Interviewer: The target is a DUF2019 domain-containing protein from Prevotellaceae: MRNIRTIEGALNLFEKNAIIQGEAIISGNYKICNKTHDIITKCINFLKKKNKMDLLLPYLEHKNVSVRYIAASALLPLYTKESKKTLKWIRKKDKSIIGLNAEITLDEWRKEKWMKIIKKLWPKPCVL

The starting nanobody, numbered sequentially, is: EVQLVESGGGLVQAGGSLRLSCVASGITISGRLMAWYRQPPGNERDWVATIYRGRTFYADSVKGRFTVSRDNAKNTLYLQMNSLEPEDTATYYCWDRENEIWGQGTLVTVSS

Co-folded model of the target and the binder:
């Protein structure tokens, strides 16, 4: 499972771990949040290498707000208009730390700082 | 060089209060995303509270008891801890998101 070999495997791991990460962020479970961040990063990198990032687009409307956020963050450089729309919706509707994450992502993108911290997209430790 | 220095930890009885300070140098803290974390003995570092501009966010375990704030003139971040419980025993760390810098921590021990 730690070696991602298929596009379907990458998408399934992305979704599963994005859901778990959302729960971990809200509860403040730092260890689980960092573990899921590492797995999500591997999934995103696999999809980038296969030129299949577009397969995350349906996740911009996923029922789980954490999946929406993480997909929007990953897609932001490639599908900017669609991703910003999702991030703005999350910022407005979600009152938890996930809504704060959406606000910060929009602010950093606007200030052109997003690319400067792309290696730190999801910090370790897992915090905003 | 950016530095964060925490202080104000110590021994306190359950139900008591403490105020932690985090003095920053090398940055101006105004408006920045900064946070408090804690590491209980033998456990991983856990998120406590975050401040960004004028907004504050708290872990469920500390809501209503802890308040994060900052004094821009003193370049200092605060954590007011009230109604302390033994489960709050931990080393408390100040964190700056942009630089990814931690302070050295300040130990809080809450006795029964």
């Amino acid at each position: 499972m730690r070696n991602i070999r298929t596009i379907e495997g990458a998408l399934n791991l992305f979704e599963k771990n994005a859901i778990i990460q959302g729960e971990a962020i809200i509860s403040g479970n730092y260890k689980i949040c960092n573990k899921t961040h590492d797995i999500i990063t591997k999934c995103i990198n696999f999809l980038k290498k296969k030129n299949k990032m577009d397969l995350l687009l349906p996740y911009l409307e996923h029922k789980n707000v954490s999946v929406r956020y993480i997909a929007a963050s990953a897609l932001l450089p490639l599908y900017t208009k669609e991703s910003k729309k999702t991030l703005k919706w999350i910022r407005k509707k979600d009152k938890s730390i996930i809504g704060l994450n959406a606000e910060i992502t929009l602010d950093e993108w606007r200030k052109e700082k997003w690319m400067k911290i792309i290696k730190k997209l999801w910090p370790k430790p897992c915090v905003l | 060089e950016v530095q964060l220095v925490e202080s104000g930890g110590g021994l306190v009885q359950a139900g008591g209060s403490l105020r932690l300070s985090c003095v920053a140098s090398g940055i101006t803290i105004s408006g920045r995303l900064m946070a408090w974390y804690r590491q209980p003995p033998g456990n991983e570092r856990d998120w406590v509270a975050t401040i960004y501009r004028g907004r504050t966010f708290y872990a469920d375990s500390v809501k209503g008891r802890f308040t994060v704030s900052r004094d821009n003139a003193k370049n200092t971040l605060y954590l007011q801890m009230n109604s302390l419980e033994p489960e709050d025993t931990a080393t408390y760390y100040c964190w700056d998101r942009e630089n990814e810098i931690w302070g050295q921590g300040t130990l809080v021990t809450v006795s029964s």

Designer: All structures and binding changes here are computed predictions, not experimental observations.

Interviewer: What does R53K do in the binder's CDR2?

Designer: It scores level with the start, which remains the baseline. Arg53 forms a salt bridge with target Asp107 but sits near the positive Arg110 and Lys111. Lysine avoids those like charges and also reaches Glu103, yet brings no predicted gain.

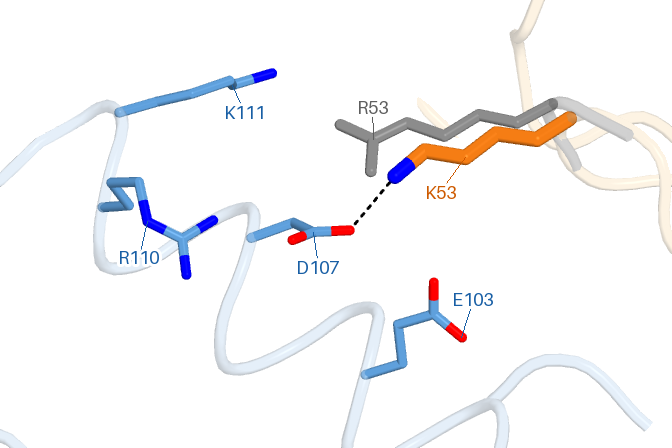
R53K beside target Glu103, Asp107, Arg110 and Lys111, with the old side chain gray, the new one orange and the target blue. Only one of the repeated predictions is pictured each time, with dashes for its possible hydrogen bonds; only those that persist from model to model count as bonds in the text.

Interviewer: And T50I, also in CDR2?

Designer: The prediction hardly moves, so it is not kept. Thr50 only grazes target Leu100 and Leu128. The greasier isoleucine rests against Leu128, apparently too small an addition to matter.

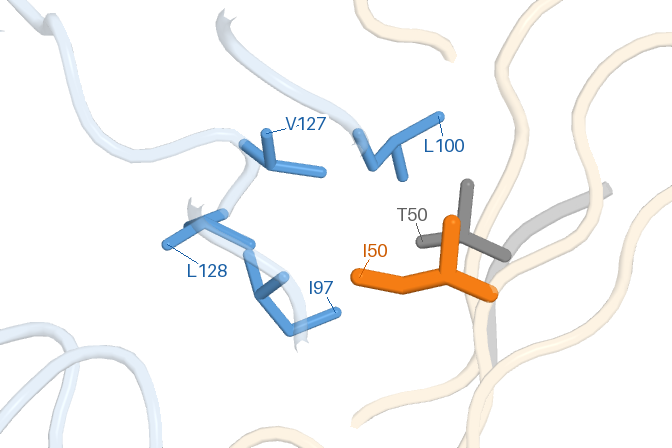
T50I with target Ile97, Leu100, Val127 and Leu128.

Interviewer: How about L33M/Y52W/F57I?

Designer: That variant scores far below the baseline. In CDR1, Leu33 contacts target Ile104. In CDR2, Tyr52 covers the target's Leu100 and Ile104 and hydrogen-bonds to Asp107, while Phe57 meets Leu100. Reshaping all three may spoil the hydrophobic fit, but no reliable pose emerges to check.

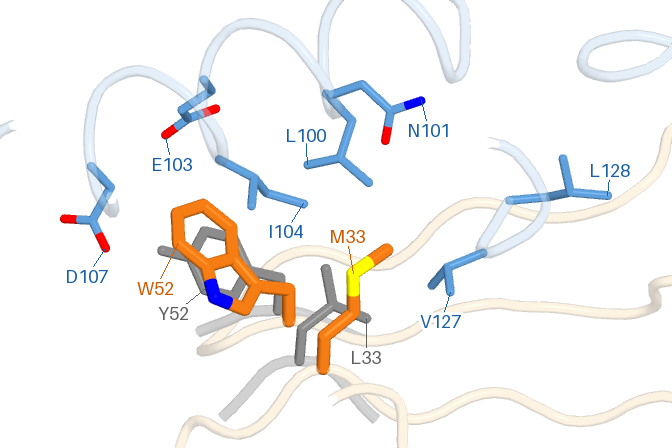
Y52W and L33M near target Leu100, Glu103, Ile104 and Asp107.

Interviewer: What about T50M/F57Y/E100P?

Designer: It comes out behind in the prediction, with its placement uncertain. Two side chains near target Leu100 grow, and proline constrains CDR3 where binder Glu100 brushed the target's Lys120 and Pro123. Crowding or loop strain could be responsible.

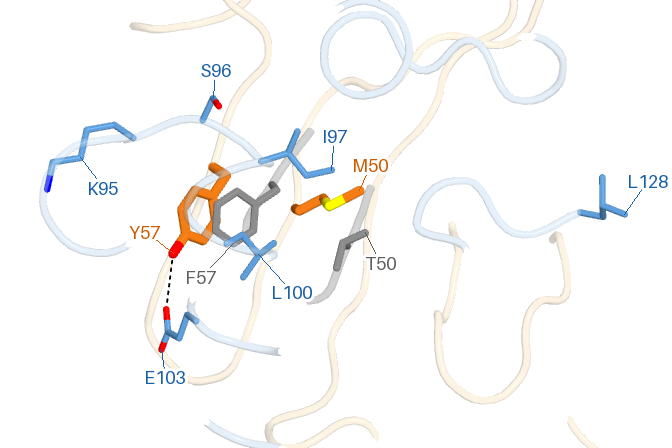
F57Y and T50M around target Ser96, Ile97, Leu100 and Leu128.

Interviewer: And Y52F alone?

Designer: The modelled interaction is about as strong, and the baseline stays. Phenylalanine loses the hydrogen bond to target Asp107 but contacts Leu100, Glu103 and Ile104, while binder Glu100 gains a salt bridge to target Lys120. This suggests the ring matters more than its hydroxyl.

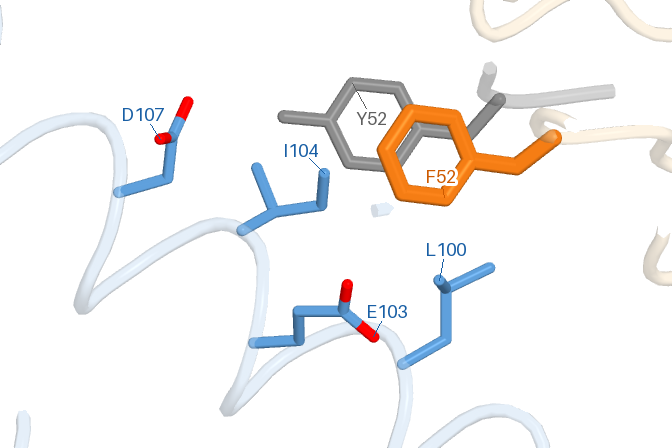
Y52F against target Leu100, Glu103, Ile104 and Asp107.

Interviewer: What happens with S30R/R53K/F57V?

Designer: It comes out ahead in the prediction and becomes the baseline. Val57 touches target Ile97 as well as Leu100, and Lys53 pairs with Glu103 and Asp107. Arg30 in CDR1, like the serine, makes no lasting contact. Binder Thr50 now meets target Leu100, and Arg55 hydrogen-bonds to the target's Arg91 backbone, although binder Arg97 nears the like-charged target Lys124. The smaller valine may let CDR2 settle better, but its contribution is not isolated.

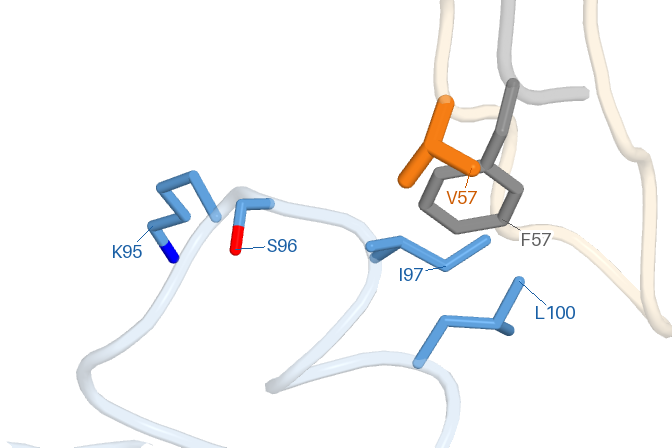
F57V beside target Lys95, Ser96, Ile97 and Leu100.

Interviewer: Building on that, Y52Q/V57I/R97K?

Designer: This is expected to be a much weaker binder. It removes the Tyr52 ring, enlarges Val57 and shortens CDR3's Arg97, which paired with target Glu108 and touched Val127. Losing the ring is a plausible cause, though there is no dependable pose.

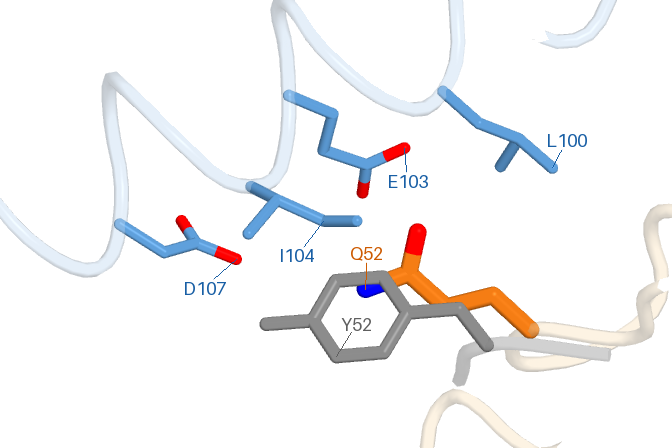
Y52Q with target Leu100, Glu103, Ile104 and Asp107.

Interviewer: And L33V/T50G/R97T?

Designer: It falls far behind in the prediction, without a clear binding arrangement. All three side chains shrink, probably giving up contact with target Ile104 and Leu100 along with the salt bridge to Glu108.

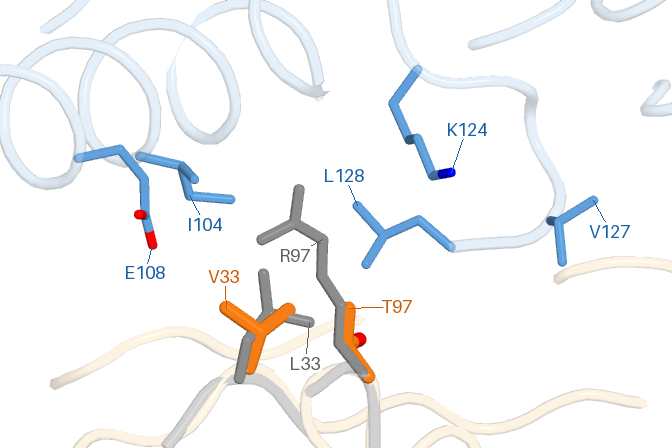
R97T and L33V near target Ile104, Glu108, Lys124 and Val127.

Interviewer: How does M34I/T50I/N99K fare?

Designer: It is predicted to stabilize the complex and is carried forward. Ile50 reaches target Ile97 and Leu100, where threonine reached only Leu100. Position 34 in CDR1 and position 99 in CDR3 make no persistent contact before or after. Framework Trp47 gains a hydrogen bond to the target's Ile25 backbone, and binder Arg97 is no longer near target Lys124. Since T50I alone changed little earlier, any benefit from it may depend on the accompanying substitutions.

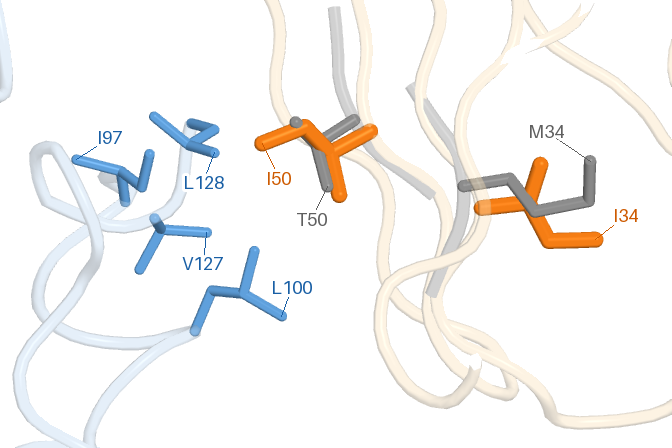
T50I and M34I, with target Ile97, Leu100, Val127 and Leu128.

Interviewer: What about G54R in CDR2?

Designer: The modelled interaction gets stronger, making this the baseline. Neither glycine nor arginine holds a contact with the target. Neighboring Arg55 gains a hydrogen bond to the backbone of target Asp94, while Trp47 loses its bond to Ile25. The effect may be indirect, through loop shape, and the contacts don't settle it.

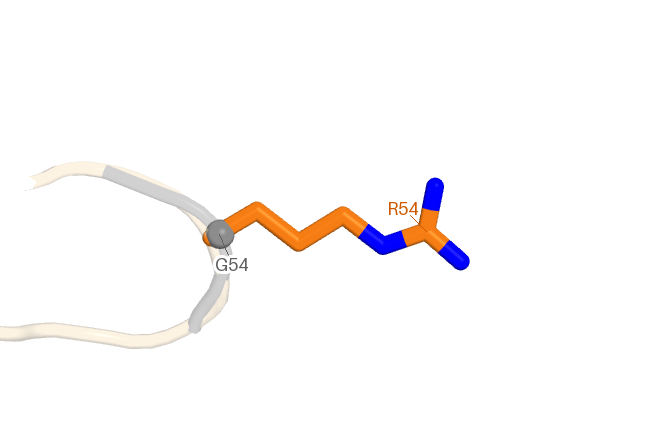
G54R, with no target residue close enough to be drawn.

Interviewer: And L33P/Y52R/R55K?

Designer: It scores far lower, and no convincing pose forms. Leu33 and Tyr52 both covered target Leu100 and Ile104, which proline and a charged arginine probably do poorly. Lysine also lacks the guanidinium group of Arg55, a residue that engaged target Glu103 and the Arg91 and Asp94 backbones.

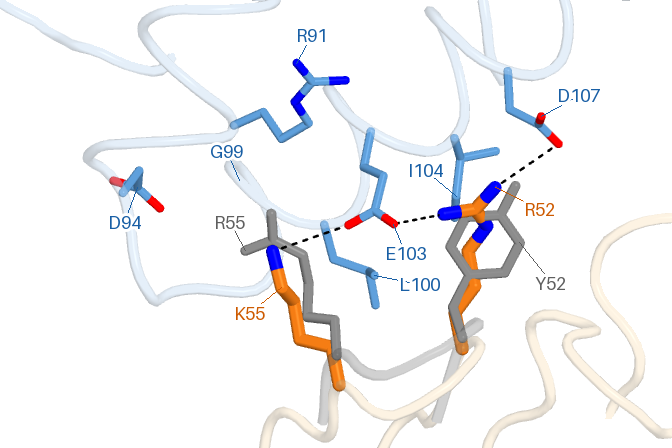
Y52R and R55K near target Arg91, Asp94, Leu100, Glu103 and Asp107.

Interviewer: What does I50W/Y52K/K53Y do?

Designer: It is predicted to destabilize the complex greatly. Tryptophan may be too bulky for Ile50's place against target Ile97 and Leu100. Position 52 loses its ring, and position 53 loses the charge that paired with Glu103 and Asp107. With the pose unresolved, these remain inferences.

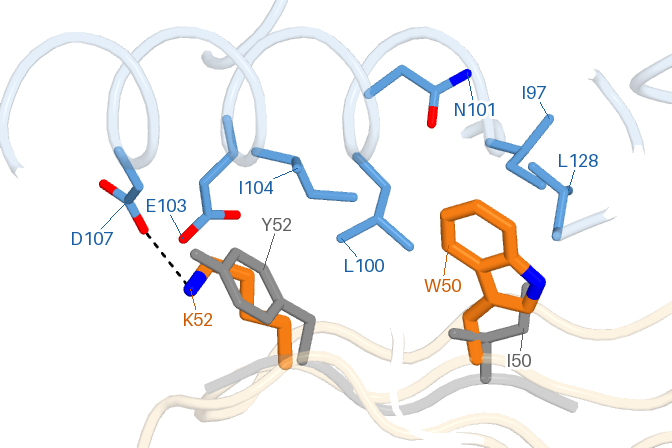
Y52K and I50W beside target Ile97, Leu100, Ile104 and Asp107.

Interviewer: And L33I/R55G/V57I?

Designer: That lands far behind in the prediction. Gly55 loses everything arginine had with the target: the backbone hydrogen bonds, the Glu103 salt bridge and contact with Leu100. Ile33 keeps Ile104 but not Leu100, which Ile57 still touches. Binder Arg97 picks up target Ile104, but Tyr52 loses that contact and its bond to Asp107. Arg55 looks like an anchor, though it does not change alone.

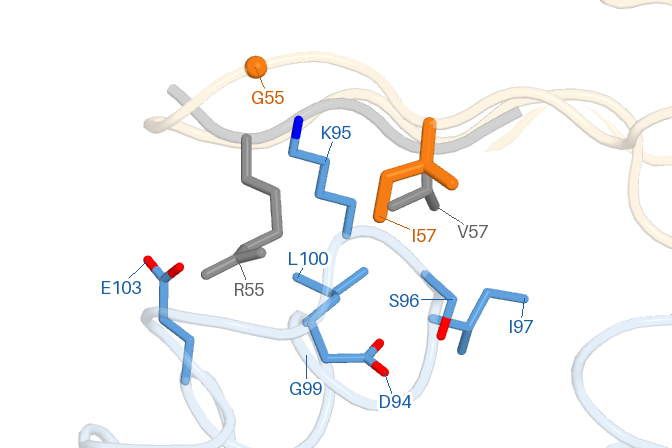
V57I and R55G with target Asp94, Ile97, Leu100 and Glu103.

Interviewer: What about V57L by itself?

Designer: It scores below the baseline. Leucine touches target Ser96, Ile97 and Leu100, whereas valine now touches only Leu100, but binder Lys53 loses its salt bridge to Glu103. The larger side chain may nudge CDR2 out of place, so more contact need not help.

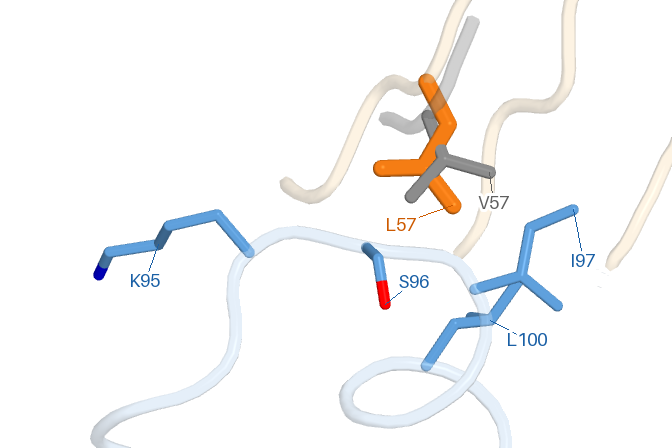
V57L against target Lys95, Ser96, Ile97 and Leu100.

Interviewer: How about L33Y/Y52H/R55I?

Designer: The modelled interaction gets much weaker, with no trustworthy pose. Tyrosine adds bulk beside target Leu100 and Ile104, histidine offers them a smaller, more polar ring, and isoleucine cannot reproduce Arg55's polar bonds. Any of these could contribute.

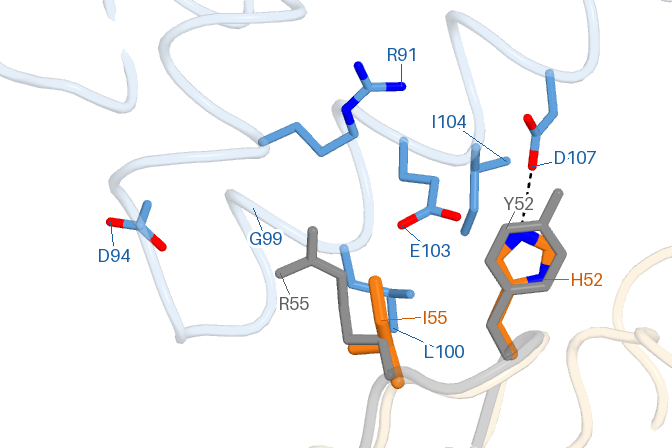
Y52H and R55I near target Arg91, Asp94, Leu100, Glu103 and Asp107.

Interviewer: And Y52K/W95V/E100D?

Designer: A far weaker binder is expected, and its position is unclear. Besides losing the Tyr52 ring, it shrinks two CDR3 residues: Trp95, which lay against target Val127, and Glu100, which paired with target Lys124. Both may now fall short of their partners.

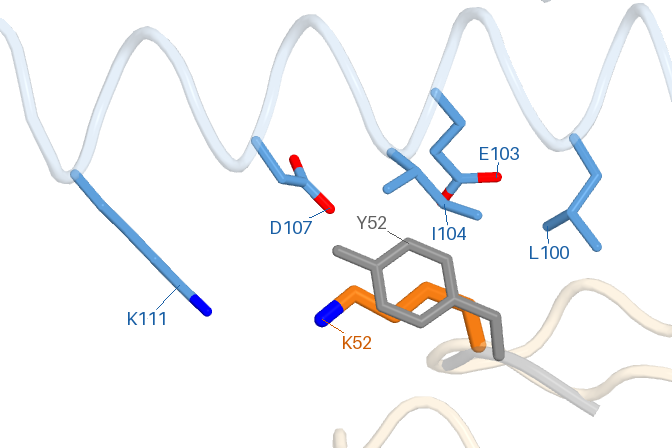
Y52K with target Leu100, Glu103, Ile104, Asp107 and Lys111.

Interviewer: What happens with Y52F/K53P/E100H?

Designer: It scores far below the baseline and yields no reliable pose. Y52F was tolerated in the starting design, so suspicion falls on the other two. Proline removes Lys53's salt bridges to target Glu103 and Asp107 and may distort CDR2, while histidine gives up the charge that paired with target Lys124.

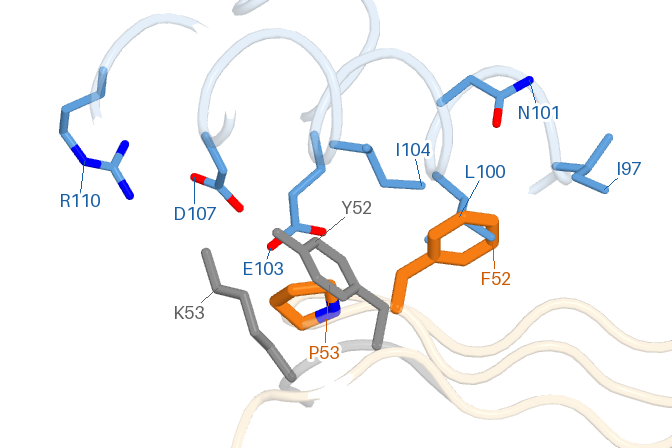
Y52F and K53P laid onto the earlier design's pose, near target Leu100, Glu103, Ile104 and Asp107.

Interviewer: Which design is best overall?

Designer: The one carrying S30R/M34I/T50I/R53K/G54R/F57V/N99K. It scores far above the start, with a moderately confident predicted interface: EVQLVESGGGLVQAGGSLRLSCVASGITIRGRLIAWYRQPPGNERDWVAIIYKRRTVYADSVKGRFTVSRDNAKNTLYLQMNSLEPEDTATYYCWDREKEIWGQGTLVTVSS

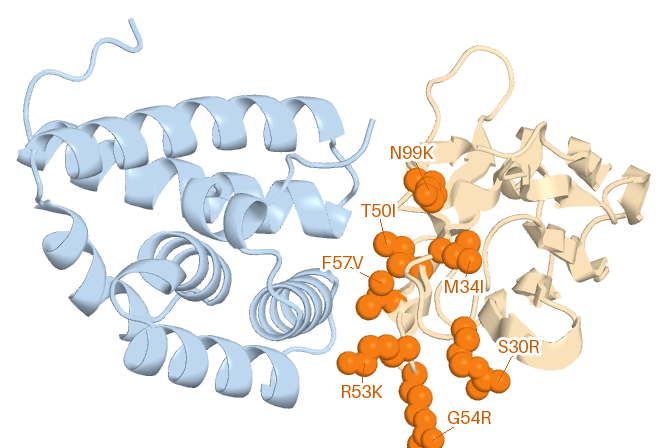
The final complex, with the target pale blue, the binder pale orange and side chains that differ from the start as orange spheres.

Interviewer: So what does this target want from a binder?

Designer: The predictions favor hydrophobic cover for its helical Ile97, Leu100 and Ile104, supplied by binder Leu33, Trp47, Ile50, an aromatic ring at 52 and a compact valine at 57. Beside that patch, they favor positive side chains facing the target's acids: lysine or arginine at 53 for Asp107, Arg55 for Glu103 and the nearby backbone, and Arg97 for Glu108. At the target's tail, binder Tyr37 and Trp95 cover Val127, and binder Glu100 pairs with Lys124. Arginine at 54 is favored despite making no direct contact.

They disfavor leucine at 57. Variants that put a nonaromatic residue at 52, replace Leu33 or Arg55, or introduce loop prolines also fare poorly in the predictions, though those substitutions always come in combination.